The starting design was an antibody Fv that sat against a loop and the adjoining helices of a bacterial four helix bundle protein. All structures and outcomes described here came from computational prediction, and no affinity was measured.

Target sequence: MEKSSSCGFEGLVVWQKAHQFVLDVYKKTKLYPKEELFGLTSQYRRAAVSIAANIAEGYGKKGLNDKLRFYNISEGSINECRYYIILSRDLEYVNVADSESLYTELTTVQKLLFSYSQTIKRNSLSPNPQLQTPNSQLQTPNS

Starting design: VH: QVQLVQSGAEVKKPGSSVKVSCKASGGTFSSYYYHWVRQAPGQGLEWIGRILPFSGTTNYNQKFKGRATITADKSTSTAYMELSSLRSEDTAVYYCARTDWDLGNSLAYWGQGTLVTVSS VL: QIQLTQSPSSLSASVGDRVTITCSASSSVDRLYWYQQKPGKAPKAWIYYASNLLSGVPSRFSGSGSGTDYTLTISSLQPEDFATYYCQQLSLGIRTFGGGTKVEIK

Predicted structure:
């Protein structure tokens, strides 16, 4: 069975950026004090993974409402990670430059997730009419 | 080179307030934590608090919470510490200090100190 | 807030002596530092993360410890080492200093 060139959720730019953020969180939290292993380290990693995992799960759902529900969970986890970035800086676990880099990565994920969710919602309201016209002319929804 | 230059010595009456300044040079002011530490004559060092000018976020020693206010002015690269309701036991040399991340966030750079004397 | 107790509060020693200063914390400490201060001068950062010497600190100085118990050791005391030494901890964005140990010439 040959693998096709289509990539499932791995082809989504929003997922790729979320996954990179997860990897960077793991890299930074590896240097946190051992006291945090079952505290901030664990909570931060869980929230970061949740961003990417819920994007992947929403991608696999067939209904619009189900997709958006998982993307909303990802959005909540994005805000949770914003707090952990601020807390990590203020506990002096991460320097200002690295904290700002992580914050910028997360902002990119948030913007991409919002845009992707809006596209999914818009396409569901204005489906391609090609199969419904006898003299087919493909029309895209107004963007 | 990092340099921290503090305001001059002050004599204050009990019940008043003092505001000590710390002008920083050598580096991007907003990206570093600025700390305030005091030392009464013949006594040890006492951490008052710190500020990150980038965000304005502060932390204080609980002993000084409610009396100490630490601020920063990014346009002049200056940190400030104000201590209110002064008492004779607040007589001390007040230092500002800046951390260095590459040295484990030690207080690597110190101002020259500002003597604040509280007497009636 | 974590309390640090230094022992002894002062000591007298001769040039060439081995000197050990202790710093005990009321609960486990994340990051521990040592500072040297000479009279009339601002403190100097001396050791970070319990055992790392800052640049220019002589190799006769060493630091060790973890958790609640830390030591600073001077293997062979020199005239320039007569000073007051302070430990400092950082946990949860809060710093505290120990009471200091004054090292005097005997």
């Amino acid at each position: 069975m040959e693998k096709s060139s289509s990539c499932g959720f791995e082809g989504l730019v929003v997922w790729q950026k979320a996954h990179q953020f997860v990897l960077d969180v793991y890299k930074k939290t590896k240097l946190y004090p051992k006291e945090e292993l079952f505290g901030l380290t664990s909570q931060y990693r869980r929230a970061a993974v949740s961003i990417a995992a819920n994007i992947a799960e929403g991608y696999g759902k067939k209904g619009l409402n189900d997709k958006l529900r998982f993307y909303n969970i990802s959005e909540g986890s994005i805000n949770e990670c914003r707090y952990y970035i601020i807390l990590s800086r203020d506990l002096e676990y991460v320097n200002v430059a690295d904290s700002e880099s992580l914050y910028t990565e997360l902002t990119t994920v948030q913007k991409l997730l919002f845009s992707y969710s809006q596209t999914i919602k818009r396409n569901s309201l204005s489906p391609n009419p090609q199969l419904q016209t006898p003299n087919s002319q493909l029309q895209t929804p107004n963007s | 080179q990092v340099q921290l230059v503090q305001s001059g010595a002050e004599v204050k009456k009990p019940g008043s307030s003092v505001k000590v300044s710390c002008k920083a040079s050598g580096g991007t002011f907003s990206s570093y934590y600025y700390h305030w530490v005091r030392q009464a004559p013949g006594q040890g060092l006492e951490w008052i608090g710190r500020i990150l000018p980038f965000s304005g976020t502060t932390n204080y020693n609980q002993k000084f919470k409610g009396r100490a206010t630490i601020t920063a002015d990014k346009s002049t690269s200056t940190a400030y510490m104000e201590l209110s309701s002064l008492r004779s036991e607040d007589t001390a040399v007040y230092y500002c200090a800046r951390t260095d991340w590459d040295l484990g966030n030690s207080l690597a750079y110190w101002g020259q100190g500002t003597l604040v004397t509280v007497s009636s | 807030q974590i309390q640090l107790t230094q022992s002894p509060s002062s000591l007298s020693a001769s040039v060439g002596d081995r000197v050990t200063i202790t710093c005990s914390a009321s609960s486990s400490v994340d990051r521990l530092y040592w500072y040297q201060q000479k009279p009339g001068k601002a403190p100097k950062a001396w050791i970070y993360y319990a055992s790392n010497l800052l640049s220019g600190v002589p190799s006769r100085f060493s630091g060790s410890g973890s958790g609640t118990d830390y030591t600073l050791t001077i293997s062979s005391l020199q005239p320039e080492d007569f000073a007051t030494y302070y430990c400092q901890q950082l946990s949860l964005g809060i710093r505290t200093f120990g009471g200091g140990t004054k090292v005097e010439i005997k």

Residues are numbered sequentially along each chain, not by an antibody scheme. The interface centred on target E92, which formed salt bridges with heavy R50 and light R95 and lay against heavy Y33 and light L90. Heavy Y33, heavy R50 and light R31 hydrogen-bonded to the target backbone from R89 to E92. Heavy L52 and F54 covered target V96, heavy W101 lay along target Y93 to N95, and light D30 and L92 met target P33 and L91, respectively. Each round modified the best design so far, called the parent.

## Round 1

Against the target, the heavy S31→A/light R31→G form was predicted to perform far worse than the parent. Heavy S31 had only grazed target V96, whereas light R31 had bonded to the backbone of target L91 and E92 and rested against Y93. The variant could not be placed reliably. Loss of the arginine was the likelier cause, although neither swap was tested alone.

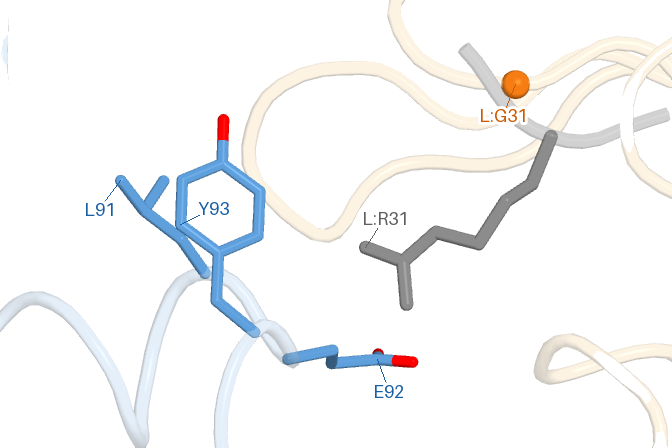
Light R31→G is shown with target L91, E92 and Y93, with the old side chain in gray, the new one in orange and target residues in blue. Here and below, any dashes link polar atoms that lie close in one sampled model; the text counts only contacts that most of the models share.

## Round 2

The heavy F54→R/light R31→S variant was expected to bind far less strongly than the parent. No dependable binding geometry emerged. Heavy F54 had offered a nonpolar ring to target V96 and E100, which charged arginine would imitate poorly, and serine at light 31 was probably too short to reach the target backbone.

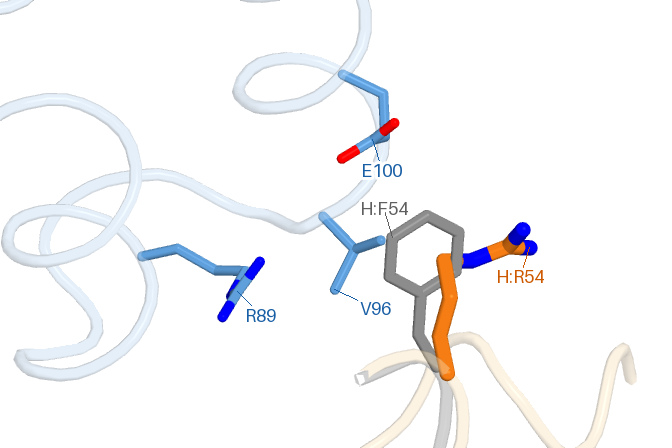
Heavy F54→R, overlaid on the parent's pose, is shown with target R89, V96 and E100.

## Round 3

The binder with heavy F54→N/light L90→K underperformed the parent by a wide predicted margin. Its orientation was uncertain. Asparagine presumably gave up the aromatic cover over target V96. Light L90 had touched target E92, and a lysine there, though complementary in charge, may have crowded the arginines already paired with that glutamate.

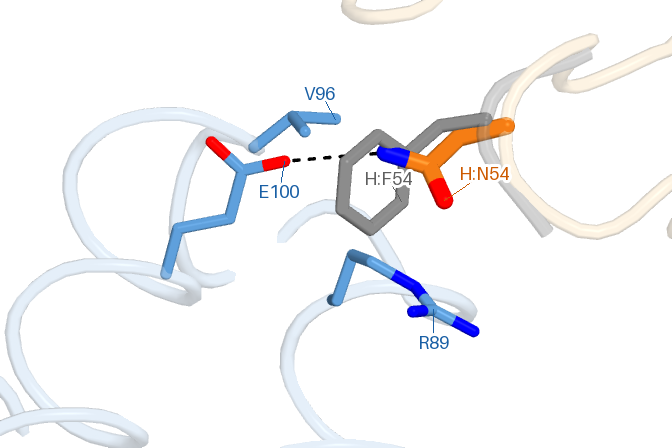
Heavy F54→N is shown with target R89, V96 and E100.

## Round 4

The heavy S55→I/light L92→F form performed far worse than the parent in the calculations. Heavy S55 had brushed target R89, and light L92 had nestled against target L91. Both swaps added hydrophobic bulk that may not have fitted, but without a trustworthy model of the complex no clash could be located.

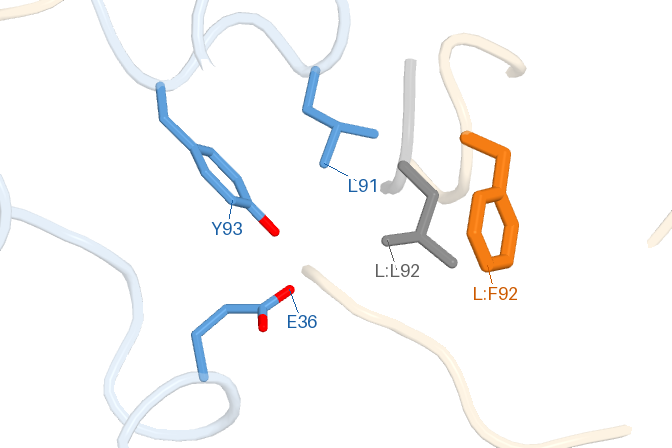
Light L92→F is shown with target E36, L91 and Y93.

## Round 5

The heavy F54→S/light R31→F variant was predicted to bind much more weakly than the parent. It had no well-defined placement. Serine removed the ring over target V96, and phenylalanine could not donate the arginine's hydrogen bonds. Every replacement of heavy F54 or light R31 had fared badly, though always alongside a second swap. The starting design remained the parent.

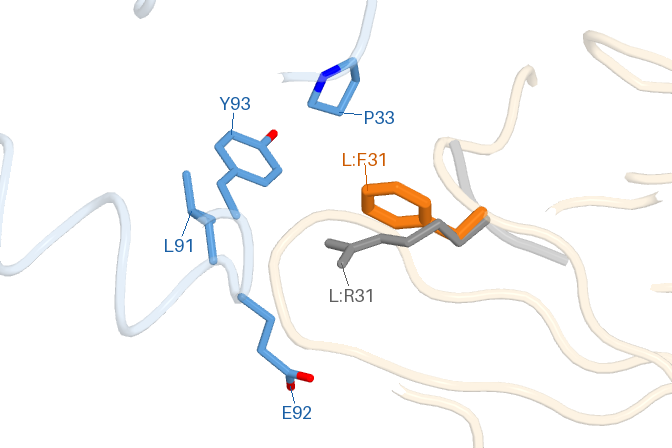
Light R31→F is shown with target P33, L91, E92 and Y93.

## Round 6

The binder with heavy N105→F was computed to outbind the parent and replaced it. In CDR-H3, the asparagine had scarcely reached target E92, whereas phenylalanine lay across E92, Y93, V94 and N95. Heavy W101 gave up target Y93 and V94 but kept N95. The gain belonged to this single swap, probably because a broad ring covered the target loop better than a small amide.

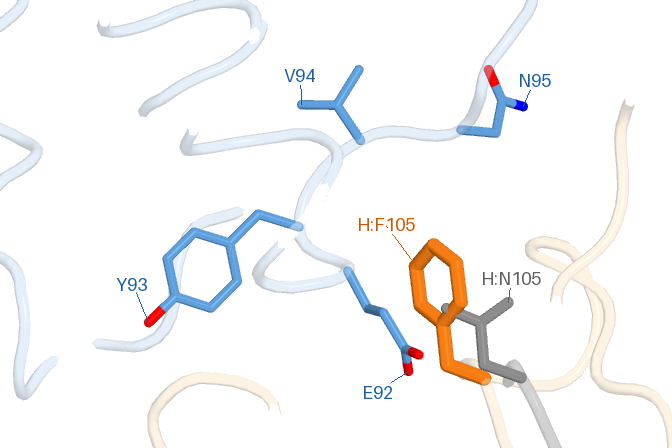
Heavy N105→F is shown with target E92, Y93, V94 and N95.

## Round 7

The heavy L52→M/heavy W101→S form was predicted to perform on a par with the parent, which was retained. Methionine preserved the leucine's contacts with target R89 and V96, and serine hydrogen-bonded to target N95. Heavy Y33 gained a backbone bond to target V94 and contact with V96, while light L90 and L92 lost their packing. These changes may have cancelled out.

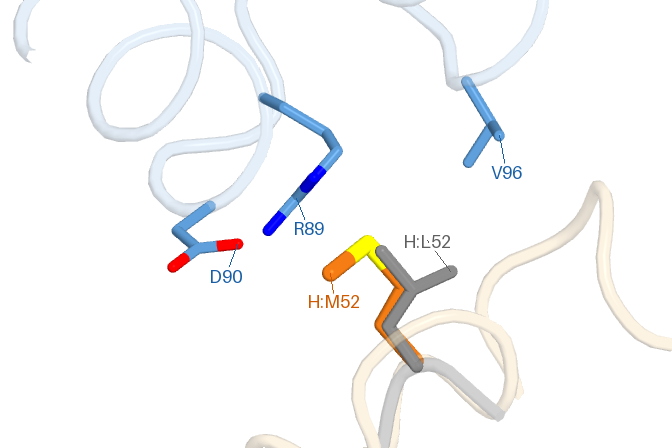
Heavy L52→M is shown with target R89, D90 and V96.

## Round 8

The heavy T99→S/light D30→S variant was expected to bind more strongly and became the parent. Light D30 had touched target P33 and bonded to Y93, but its negative charge sat near E35 and E36. Serine instead hydrogen-bonded to target E35. Heavy 99 went from no stable contact to a marginal one with target E92, so relief of charge repulsion seemed the better explanation, although it was not isolated.

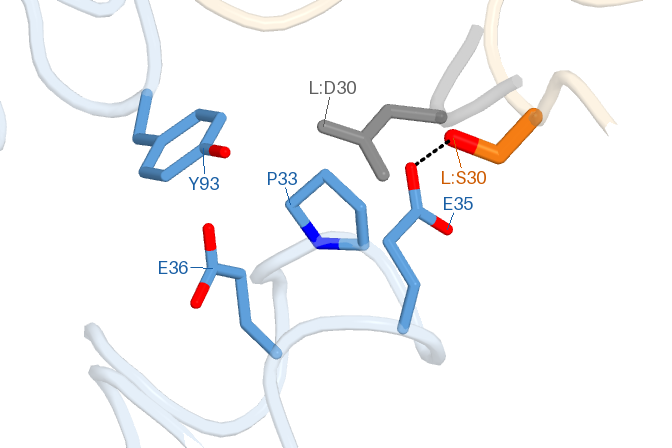
Light D30→S is shown with target P33, E35, E36 and Y93.

## Round 9

The binder with heavy L52→W fell far below the parent in predicted binding. Leucine had fitted against target R89 and V96, and the variant yielded no credible complex. The rigid indole was probably too large for a space that had accepted flexible methionine.

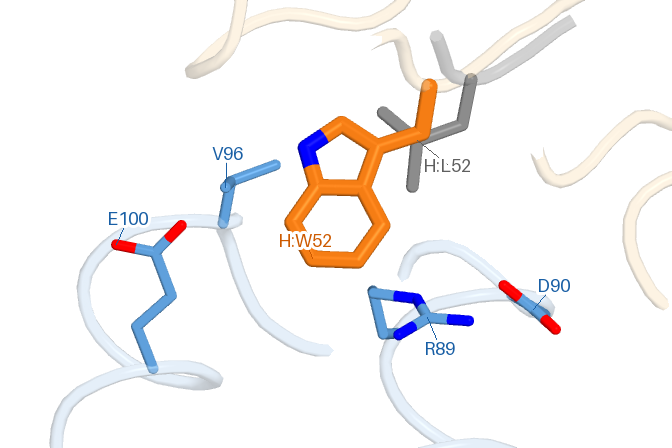
Heavy L52→W is shown with target R89, D90, V96 and E100.

## Round 10

Against the target, the heavy L52→Y/heavy T57→K form was computed to perform far worse than the parent. Its binding mode was unresolved. Tyrosine may have overfilled the leucine's space, while lysine replaced a threonine that had hydrogen-bonded to target D90. Any attraction between that lysine and D90 was apparently insufficient to compensate.

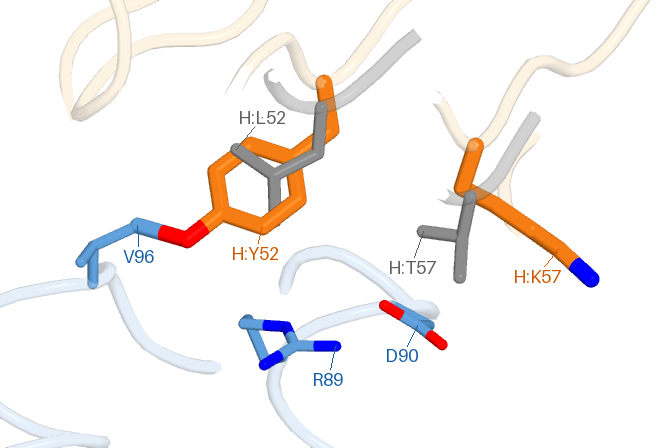
Heavy L52→Y/heavy T57→K is shown with target R89, D90 and V96.

## Round 11

The heavy L52→V/heavy S99→K variant was predicted to bind far less strongly than the parent. The shorter valine only skimmed target R89, D90 and V96, and heavy T57 lost its bond to D90. Heavy K99 formed a salt bridge with target E92, and heavy Y33 gained contact with target V96. Looser packing, excess positive charge around an already paired glutamate, or both may have outweighed these additions.

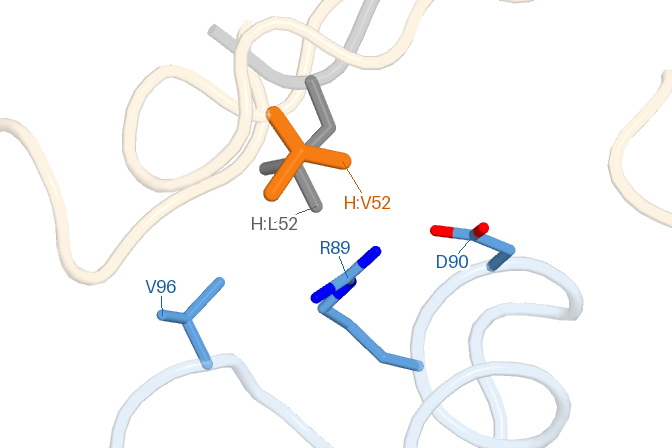
Heavy L52→V is shown with target R89, D90 and V96.

## Round 12

The binder with heavy F105→N/light S30→D greatly underperformed the parent in the predictions. Both swaps restored starting residues. Asparagine traded packing against target E92 and Y93 for a bond to the E92 backbone, and aspartate regained target P33 but put a like charge beside E35 in place of a hydrogen bond. Heavy S99 alone evidently could not sustain the earlier gains.

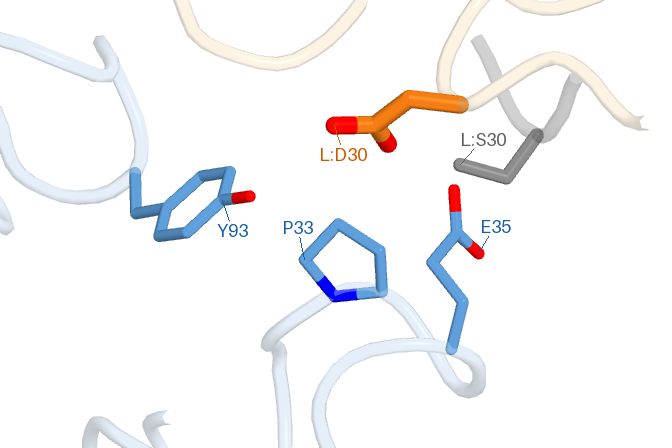
Light S30→D is shown with target P33, E35 and Y93.

## Round 13

The heavy T57→N/light S91→Y form was predicted to perform better than the parent, and both swaps were carried forward. Light Y91 leaned against target E35, where serine had made no lasting contact. Heavy N57 still touched target D90, without the threonine's hydrogen bond, and heavy F54 gained contact with target R89. The added packing plausibly helped, but neither swap could be credited separately.

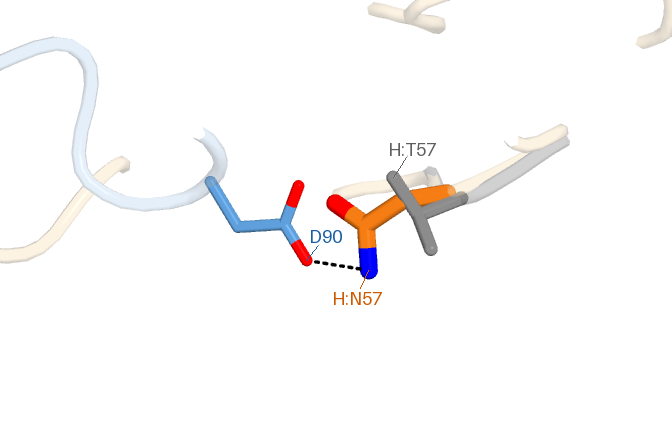
Heavy T57→N is shown with target D90.

## Round 14

The heavy S31→Y/light Y91→K variant was expected to bind about as strongly as the parent and was not adopted. Heavy Y31 turned a glancing contact with target V96 into packing against V96 and A97. Light K91 lost the contact with target E35 despite its opposite charge, so one change may have offset the other.

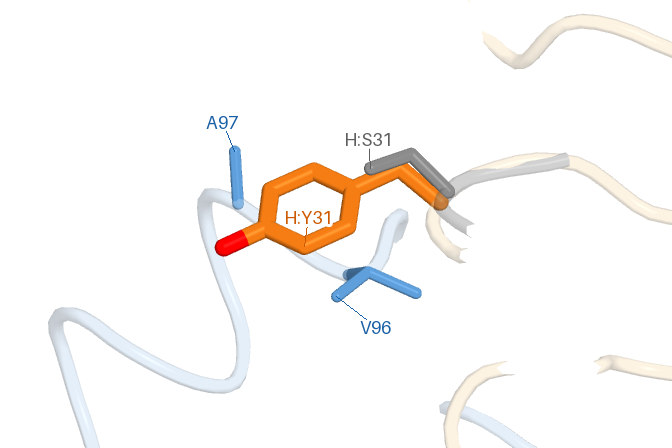
Heavy S31→Y is shown with target V96 and A97.

## Resulting design

The best design was that of round 13, which was predicted to bind far better than the start. It carried heavy T57→N/T99→S/N105→F and light D30→S/S91→Y.

Final design: VH: QVQLVQSGAEVKKPGSSVKVSCKASGGTFSSYYYHWVRQAPGQGLEWIGRILPFSGNTNYNQKFKGRATITADKSTSTAYMELSSLRSEDTAVYYCARSDWDLGFSLAYWGQGTLVTVSS VL: QIQLTQSPSSLSASVGDRVTITCSASSSVSRLYWYQQKPGKAPKAWIYYASNLLSGVPSRFSGSGSGTDYTLTISSLQPEDFATYYCQQLYLGIRTFGGGTKVEIK

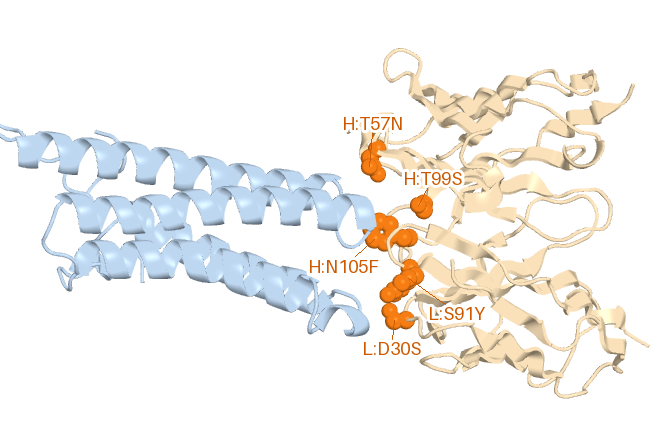
The whole final complex is shown with the target in pale blue, the binder in pale orange and side chains that differ from the start as orange spheres.

The predictions favored a binder that surrounded target E92 and gripped the nearby backbone. Heavy Y33, heavy R50 and light R95 served this role and were never varied, while light R31 appeared to need its long, hydrogen-bond-donating side chain. Around this core, the models preferred phenylalanine at heavy 105 over the target loop, phenylalanine at heavy 54 over target V96, and leucine or perhaps methionine at heavy 52. Beside target E35, they favored a small, neutral polar residue at light 30 and accommodated tyrosine at light 91. Heavy 31 and 101 seemed more permissive.

The predictions argued against aromatic or shorter side chains at heavy 52 and negative charge at light 30. On evidence from paired swaps, they also disfavored extra lysines near target E92 and added bulk at heavy 55 and light 92.